The target is a DsbA family protein from Streptomyces.

Target sequence: MSDSTTARPVVLDVWCELQCPDCRSALEDLRALRERYGDRLELRLRHFPLEKHKHSFAAAQAAEEAAEQGKGWPYVEATLARTEELAAKGEPFLLEVARELGLDAEELDTALVDGRHILVVDADHAEGKAIGVTGTPTYVIDDQRLDGGKSQEGLRARIEEIADRLLAEADSGSGA

Starting minibinder: SEETRKRLEFYREELKINLILAEQQFARKLKENYDEFKIEGKLSKEEFFENLKKIIKKFFETIKRIFKNHPEYFKAAQ

Backbone model:
Amino acid sequence: MSDSTTARPVVLDVWCELQCPDCRSALEDLRALRERYGDRLELRLRHFPLEKHKHSFAAAQAAEEAAEQGKGWPYVEATLARTEELAAKGEPFLLEVARELGLDAEELDTALVDGRHILVVDADHAEGKAIGVTGTPTYVIDDQRLDGGKSQEGLRARIEEIADRLLAEADSGSGA
Amino acid sequence: SEETRKRLEFYREELKINLILAEQQFARKLKENYDEFKIEGKLSKEEFFENLKKIIKKFFETIKRIFKNHPEYFKAAQ
Repeated sequence: MSDSTTARPVVLDVWCELQCPDCRSALEDLRALRERYGDRLELRLRHFPLEKHKHSFAAAQAAEEAAEQGKGWPYVEATLARTEELAAKGEPFLLEVARELGLDAEELDTALVDGRHILVVDADHAEGKAIGVTGTPTYVIDDQRLDGGKSQEGLRARIEEIADRLLAEADSGSGA
Repeated sequence: SEETRKRLEFYREELKINLILAEQQFARKLKENYDEFKIEGKLSKEEFFENLKKIIKKFFETIKRIFKNHPEYFKAAQ
């Protein structure tokens, strides 16, 4: 009898908002984690818009629309790379990024107006608050919260340590 | 609960904001269509009126979506 067991990917949640300079600084590590683990790591962007960042709520909704159009992470990366432009321009910048990526910018504009993504963004924010997120970026892996808002030093290595352990456990499991 | 009440108040305010944004989007699209036709000369008379029909249809569809996406779902959930 063949016992074929597939482990679910390791989930890494990142609470983030798109005006945040520290989230911008995290991009290199997030990119490296995606490359290292491929399909064995599910990297999830969790929205944590901040009232002090005027455009963070709209940007979160734009990122959700971009994800629906198939380019969620490219949109997040492009937007975070230019946080000063988002801060200065707001929604016109969000549409500019959409056009640069070949997205349907008219539909994204409508998504910002009709509120279709408000529920997802608010649910992420509420969950973040419930688990103690107070700043961005904040990582959760294996129910361990790692705060990245002060320093990124050593965080990728810690995430890799946890992910490697979980994957090793799944690979050696007896068909769990 | 207090959390449910705060979330409903948040969505009520978001509804107001979304309606304002819809009116602003409508006004901008009307102005762009007019400018392209009258000032820039980029549109035929027929194109201008076809765009106008689309802009009006899109506006009412957007209003309909705003109400579909808003507070009754959270009120019913809590």

All structures and binding effects described here are computed, and none has been measured.

Problem: What happens with lysine in place of Arg65, in the binder's second helix?

Solution: The mutation is predicted to improve binding. Arg65 rests against the target's Asp114, close to the like charge of its Arg116. Lysine has the same neighbors but adds a salt bridge to Asp114, perhaps because its shorter side chain places the charge better. Contacts shift elsewhere too, including a new salt bridge from binder Glu3 to target Lys129, so the gain may not be purely local. This variant becomes the template, the best design so far and the basis for further mutations.

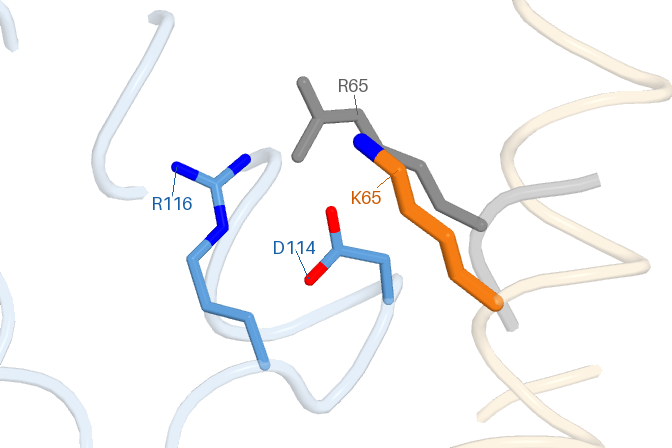
Lysine (orange) in place of Arg65 (gray), with the target's Asp114 and Arg116 in blue. Each close-up shows one of several predicted models, with close polar atoms joined by dashes; the text counts only contacts that most of the models share.

Problem: How does the template respond to phenylalanine in place of Tyr11, in the first helix?

Solution: Predicted binding is impaired, and Tyr11 stays. Tyrosine lies against the target's Phe57 and Asp122 and donates a hydrogen bond to the aspartate. Phenylalanine touches Ile118 and Asp122, but it leaves Phe57 and has no hydroxyl to make that bond. The site seems to favor a ring with a polar tip.

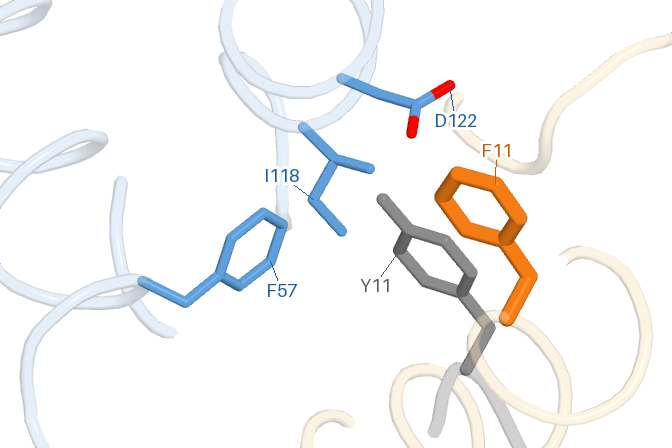
Phenylalanine in place of Tyr11, with target residues Phe57, Ile118 and Asp122.

Problem: What does methionine in place of Gln25, further along the first helix, do?

Solution: It is predicted to impair binding severely, leaving no reliable model of the complex. Gln25 only grazes the target's Asp109, Thr110 and Val113, so its contacts do not explain a loss this large. One possibility is that the partly polar patch suits an amide better than a greasy side chain. The template keeps glutamine.

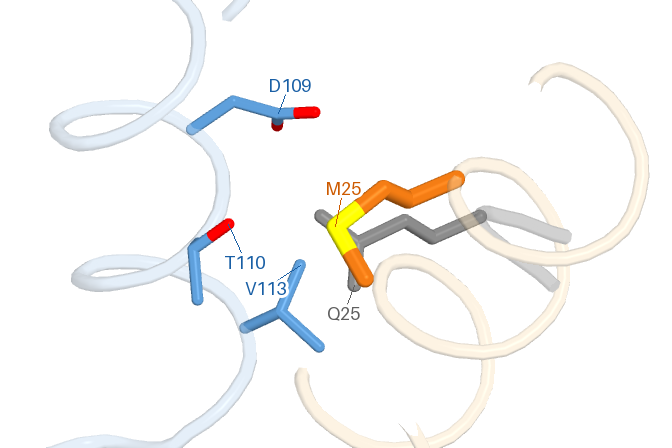
Methionine in place of Gln25, laid onto the template's pose, with target residues Asp109, Thr110 and Val113.

Problem: One helical turn on, what is the effect of asparagine in place of Lys29?

Solution: Here the prediction is a large impairment of binding, and the binder's placement becomes uncertain. Lys29 forms a salt bridge with the target's Glu106. Asparagine is shorter and uncharged, so it probably cannot stand in for that pairing. Lysine is retained.

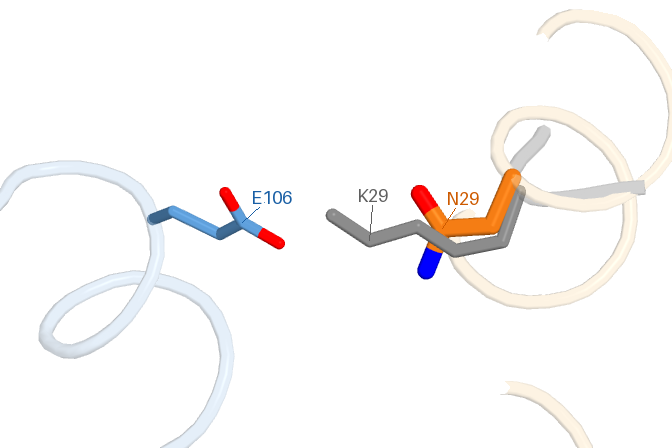
Asparagine in place of Lys29, laid onto the template's pose, with the target's Glu106.

Problem: What comes of tryptophan in place of Tyr11, together with methionine in place of Thr62 in the second helix?

Solution: The pair is predicted to impair binding and is set aside. Tryptophan touches the target's Ile118, Leu119 and Asp122, but gives up the Phe57 contact and the hydrogen bond to Asp122. Methionine extends threonine's contact with target Asp114 to Thr110 and Val113 as well. The losses at position 11 echo those with phenylalanine, which makes tryptophan a plausible cause, though this variant cannot separate the two mutations.

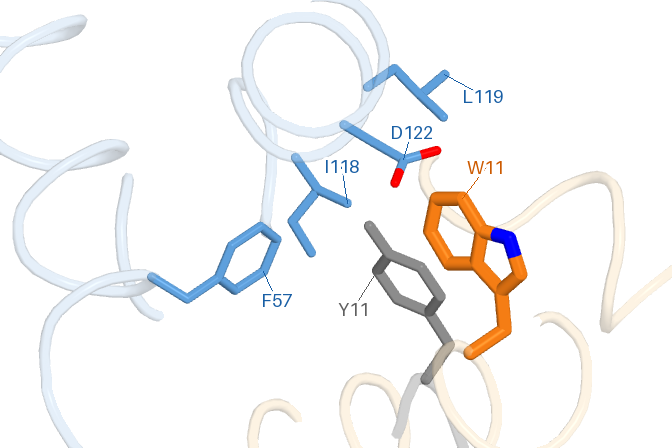
Tryptophan in place of Tyr11, with target residues Phe57, Ile118, Leu119 and Asp122.

Problem: What about isoleucine in place of Lys6, near the start of the first helix?

Solution: This mutation is predicted to impair binding, so Lys6 remains. Neither side chain makes lasting contact with the target, and the interface offers no explanation. Isoleucine removes a positive charge and is less suited to an exposed helix surface, either of which might matter indirectly.

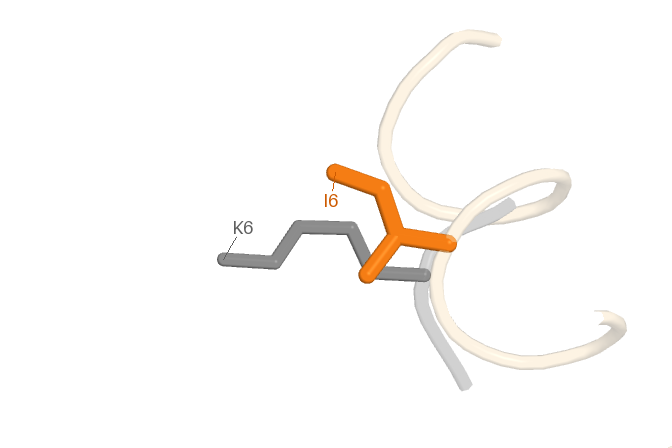
Isoleucine in place of Lys6, with the earlier binder laid onto the new pose and no target residue near enough to draw.

Problem: How does the design fare with lysine in place of Leu21, in the first helix?

Solution: Binding is predicted to improve. Leucine offers only a hydrophobic contact with the target's Val113. Lysine keeps that contact and also reaches the target's Glu91 to form a salt bridge. A hydrocarbon stem with a positive tip appears well matched to a hydrophobic spot with an acid nearby. Lys21 joins the template.

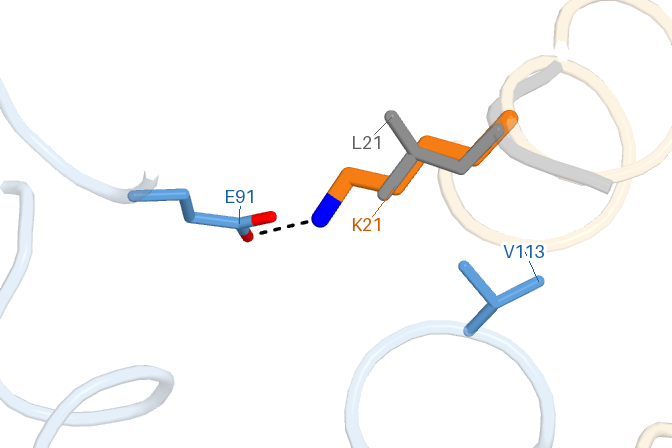
Lysine in place of Leu21, with target residues Glu91 and Val113.

Problem: What follows from glutamate in place of Gln25?

Solution: The variant is predicted to impair binding and is dropped. Glutamine brushes the target's Asp109 and Thr110. Glutamate has nearly the same shape but puts a negative charge beside Asp109, making repulsion the likely reason.

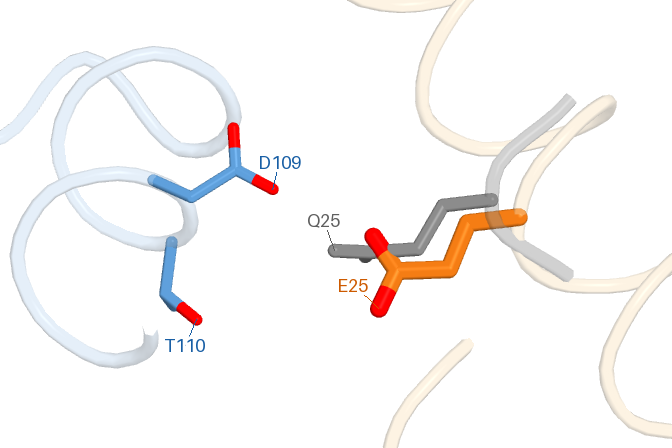
Glutamate in place of Gln25, with target residues Asp109 and Thr110.

Problem: What changes with aspartate in place of Phe10, in the first helix?

Solution: Predicted binding is sharply impaired. Phe10 sits against the target's Phe57, one aromatic ring on another. Aspartate loses that contact and brings its charge near the target's Glu51, while binder Tyr11 stops nestling against target Asp122. New polar contacts form further along the helix, but apparently cannot offset the lost ring and the repulsion. Phe10 stays.

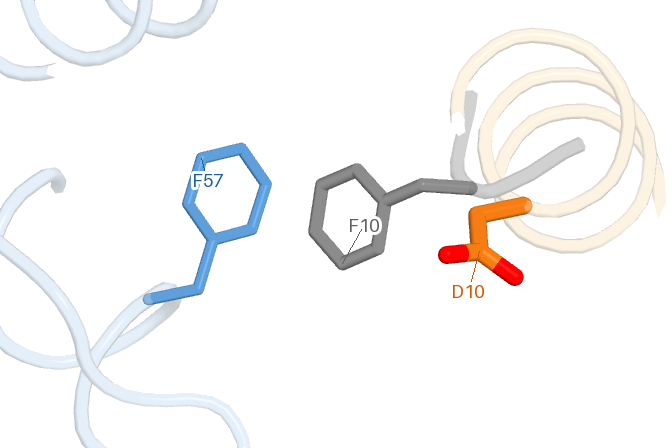
Aspartate in place of Phe10, with the target's Phe57.

Problem: What is the result of phenylalanine in place of Thr62 plus tyrosine in place of Lys65?

Solution: Together they are predicted to impair binding greatly, and no dependable bound arrangement emerges. In the template, both positions rest against the target's Asp114. Two bulky rings may crowd this spot, and tyrosine also removes a positive charge beside the acid. Neither mutation can be blamed alone, and neither is kept.

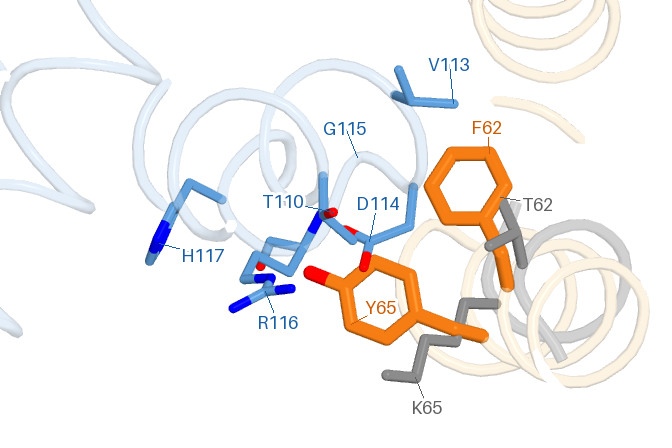
Phenylalanine in place of Thr62 and tyrosine in place of Lys65, laid onto the template's pose, with target residues Thr110 and Val113 through His117.

Problem: What happens with arginine in place of Lys21 and asparagine in place of Gln25?

Solution: Predicted binding is essentially unchanged, so the template stands. Arginine preserves lysine's contacts with the target's Glu91 and Val113 and adds a salt bridge to Asp109. Asparagine, like glutamine, only skims the surface. Both mutations conserve the original chemistry and may simply be tolerated, or a gain from one may cancel a loss from the other.

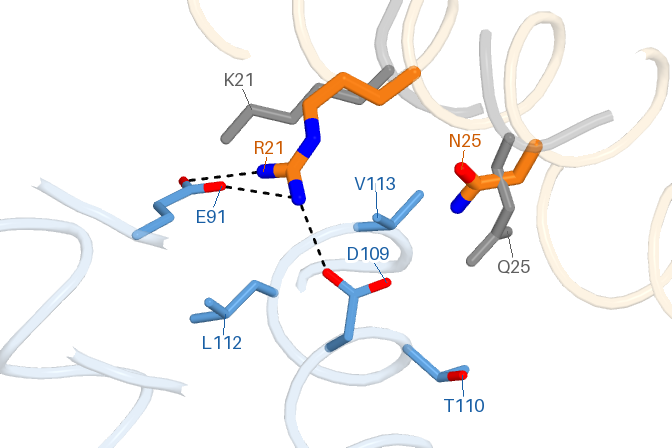
Arginine in place of Lys21 and asparagine in place of Gln25, with target residues Glu91, Asp109, Thr110, Leu112 and Val113.

Problem: And glutamate in place of Lys21?

Solution: The charge reversal is predicted to impair binding heavily, with no trustworthy placement on the target. Lysine pairs with the target's Glu91, so glutamate would presumably turn attraction into repulsion. That fits the other residues tried here: positive ones form the salt bridge, and neutral leucine does without it. Lys21 is retained.

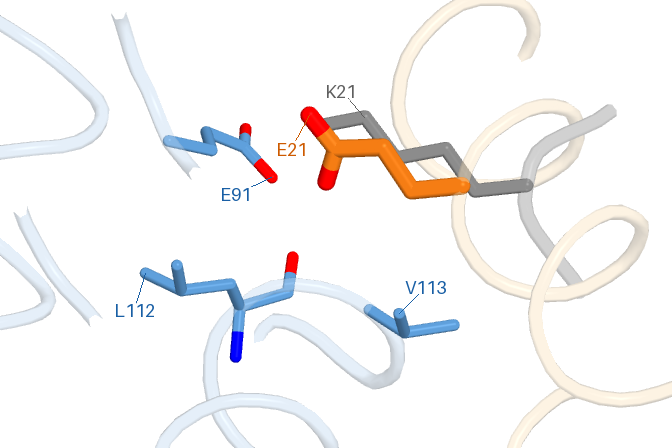
Glutamate in place of Lys21, laid onto the template's pose, with target residues Glu91, Leu112 and Val113.

Problem: How does histidine in place of Ile66, in the second helix, affect the complex?

Solution: It is predicted to impair binding, and isoleucine stays. Ile66 fits against the target's Asp114, whereas histidine makes only glancing contact with Val113 and Asp114. The first helix gains some contacts but loses those from Phe10 to target Phe57 and Lys21 to target Val113, along with Tyr11's hydrogen bond to target Asp122. A poorer fit at position 66 may therefore change how the whole binder sits.

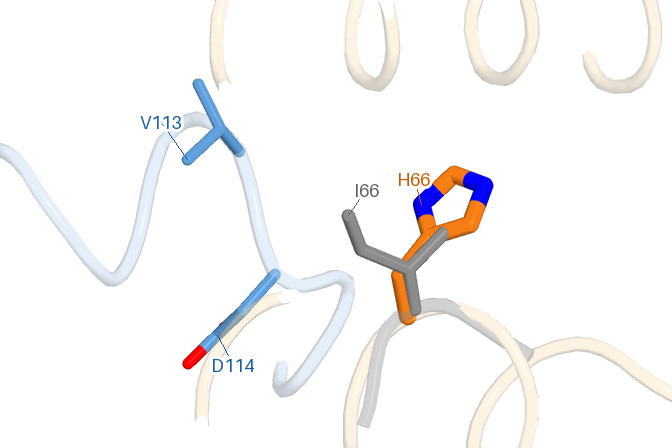
Histidine in place of Ile66, with target residues Val113 and Asp114.

Problem: What do asparagine in place of Thr62 and lysine in place of Ala76, in the third helix, do together?

Solution: The combination is predicted to improve binding, and both mutations enter the template. Position 62 shifts its contact from the target's Asp114 to Val113, while position 76 has no consistent target contact either way. Elsewhere, binder Gln25 gains a hydrogen bond to target Thr110 and binder Arg28 a salt bridge to target Asp109, though binder Asn69 loses a hydrogen bond to the backbone of target Gly115. The benefit may come from this resettling, but it cannot be assigned to either mutation.

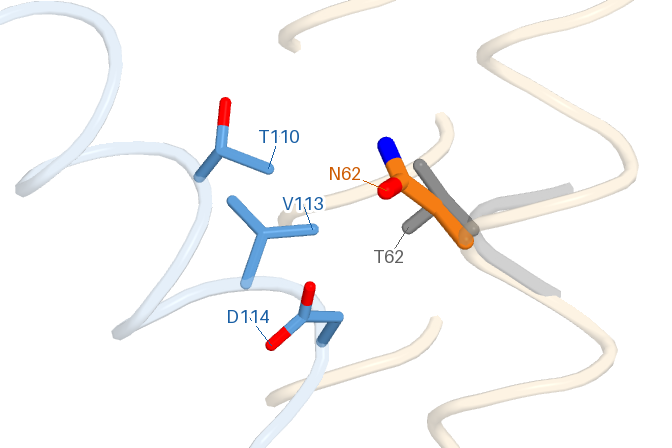
Asparagine in place of Thr62, with target residues Thr110, Val113 and Asp114.

Problem: What is the effect of phenylalanine in place of His70, in the loop after the second helix?

Solution: This mutation is predicted to improve binding and is kept. Histidine has no stable contact in the template, whereas phenylalanine settles against the target's Ile118, a natural partner for a nonpolar ring. Binder Pro71 now touches target Asp122, binder Tyr73 hydrogen bonds to that aspartate, and binder Asn18 bonds to the backbone of target Val113. The ring may help hold the loop against the target.

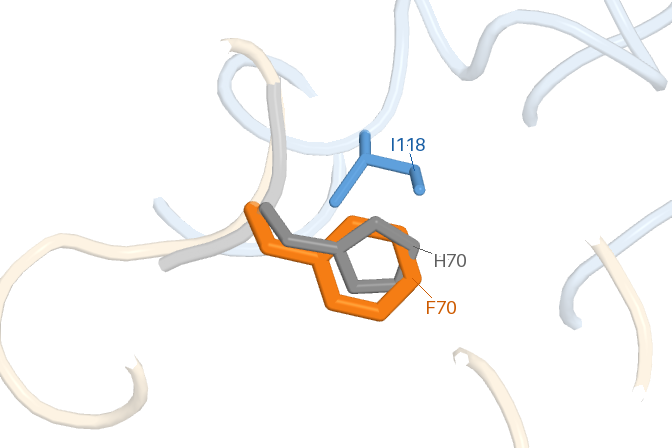
Phenylalanine in place of His70, with the target's Ile118.

The best design overall carries Lys21, Asn62, Lys65, Phe70 and Lys76. It is predicted to bind far better than the starting minibinder, and its interface is modelled with confidence.

Final sequence: SEETRKRLEFYREELKINLIKAEQQFARKLKENYDEFKIEGKLSKEEFFENLKKIIKKFFENIKKIFKNFPEYFKKAQ

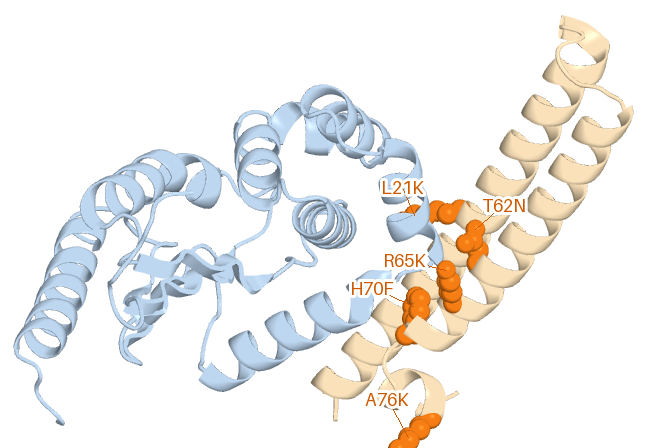
The final complex, with the target in pale blue, the binder in pale orange and the side chains that differ from the start as orange spheres.

Against this largely helical, acid-rich surface, the predictions favor positive side chains that reach the target's carboxylates. Binder Lys21 pairs with Glu91 while lying against Val113, and Lys29 pairs with Glu106. Salt bridges from Arg7 to Asp122 and Arg28 to Asp109 add to the pattern, although those positions were not varied.

They also favor aromatic rings over the target's Phe57 and Ile118, supplied by binder Phe10, Tyr11 and Phe70, with Tyr11's hydroxyl bonding to target Asp122. Around the target's Val113 and Asp114, the preferred binder residues are a compact polar one at 62, lysine at 65 and isoleucine at 66. Position 25 does best with a neutral amide facing target Asp109 and Thr110.

The predictions disfavor acids at binder positions 10, 21 and 25, methionine at 25, histidine at 66 and bulky rings at 62 and 65 together. They also argue against giving up Tyr11's hydroxyl, Lys29's charge or even Lys6, which lies outside the interface.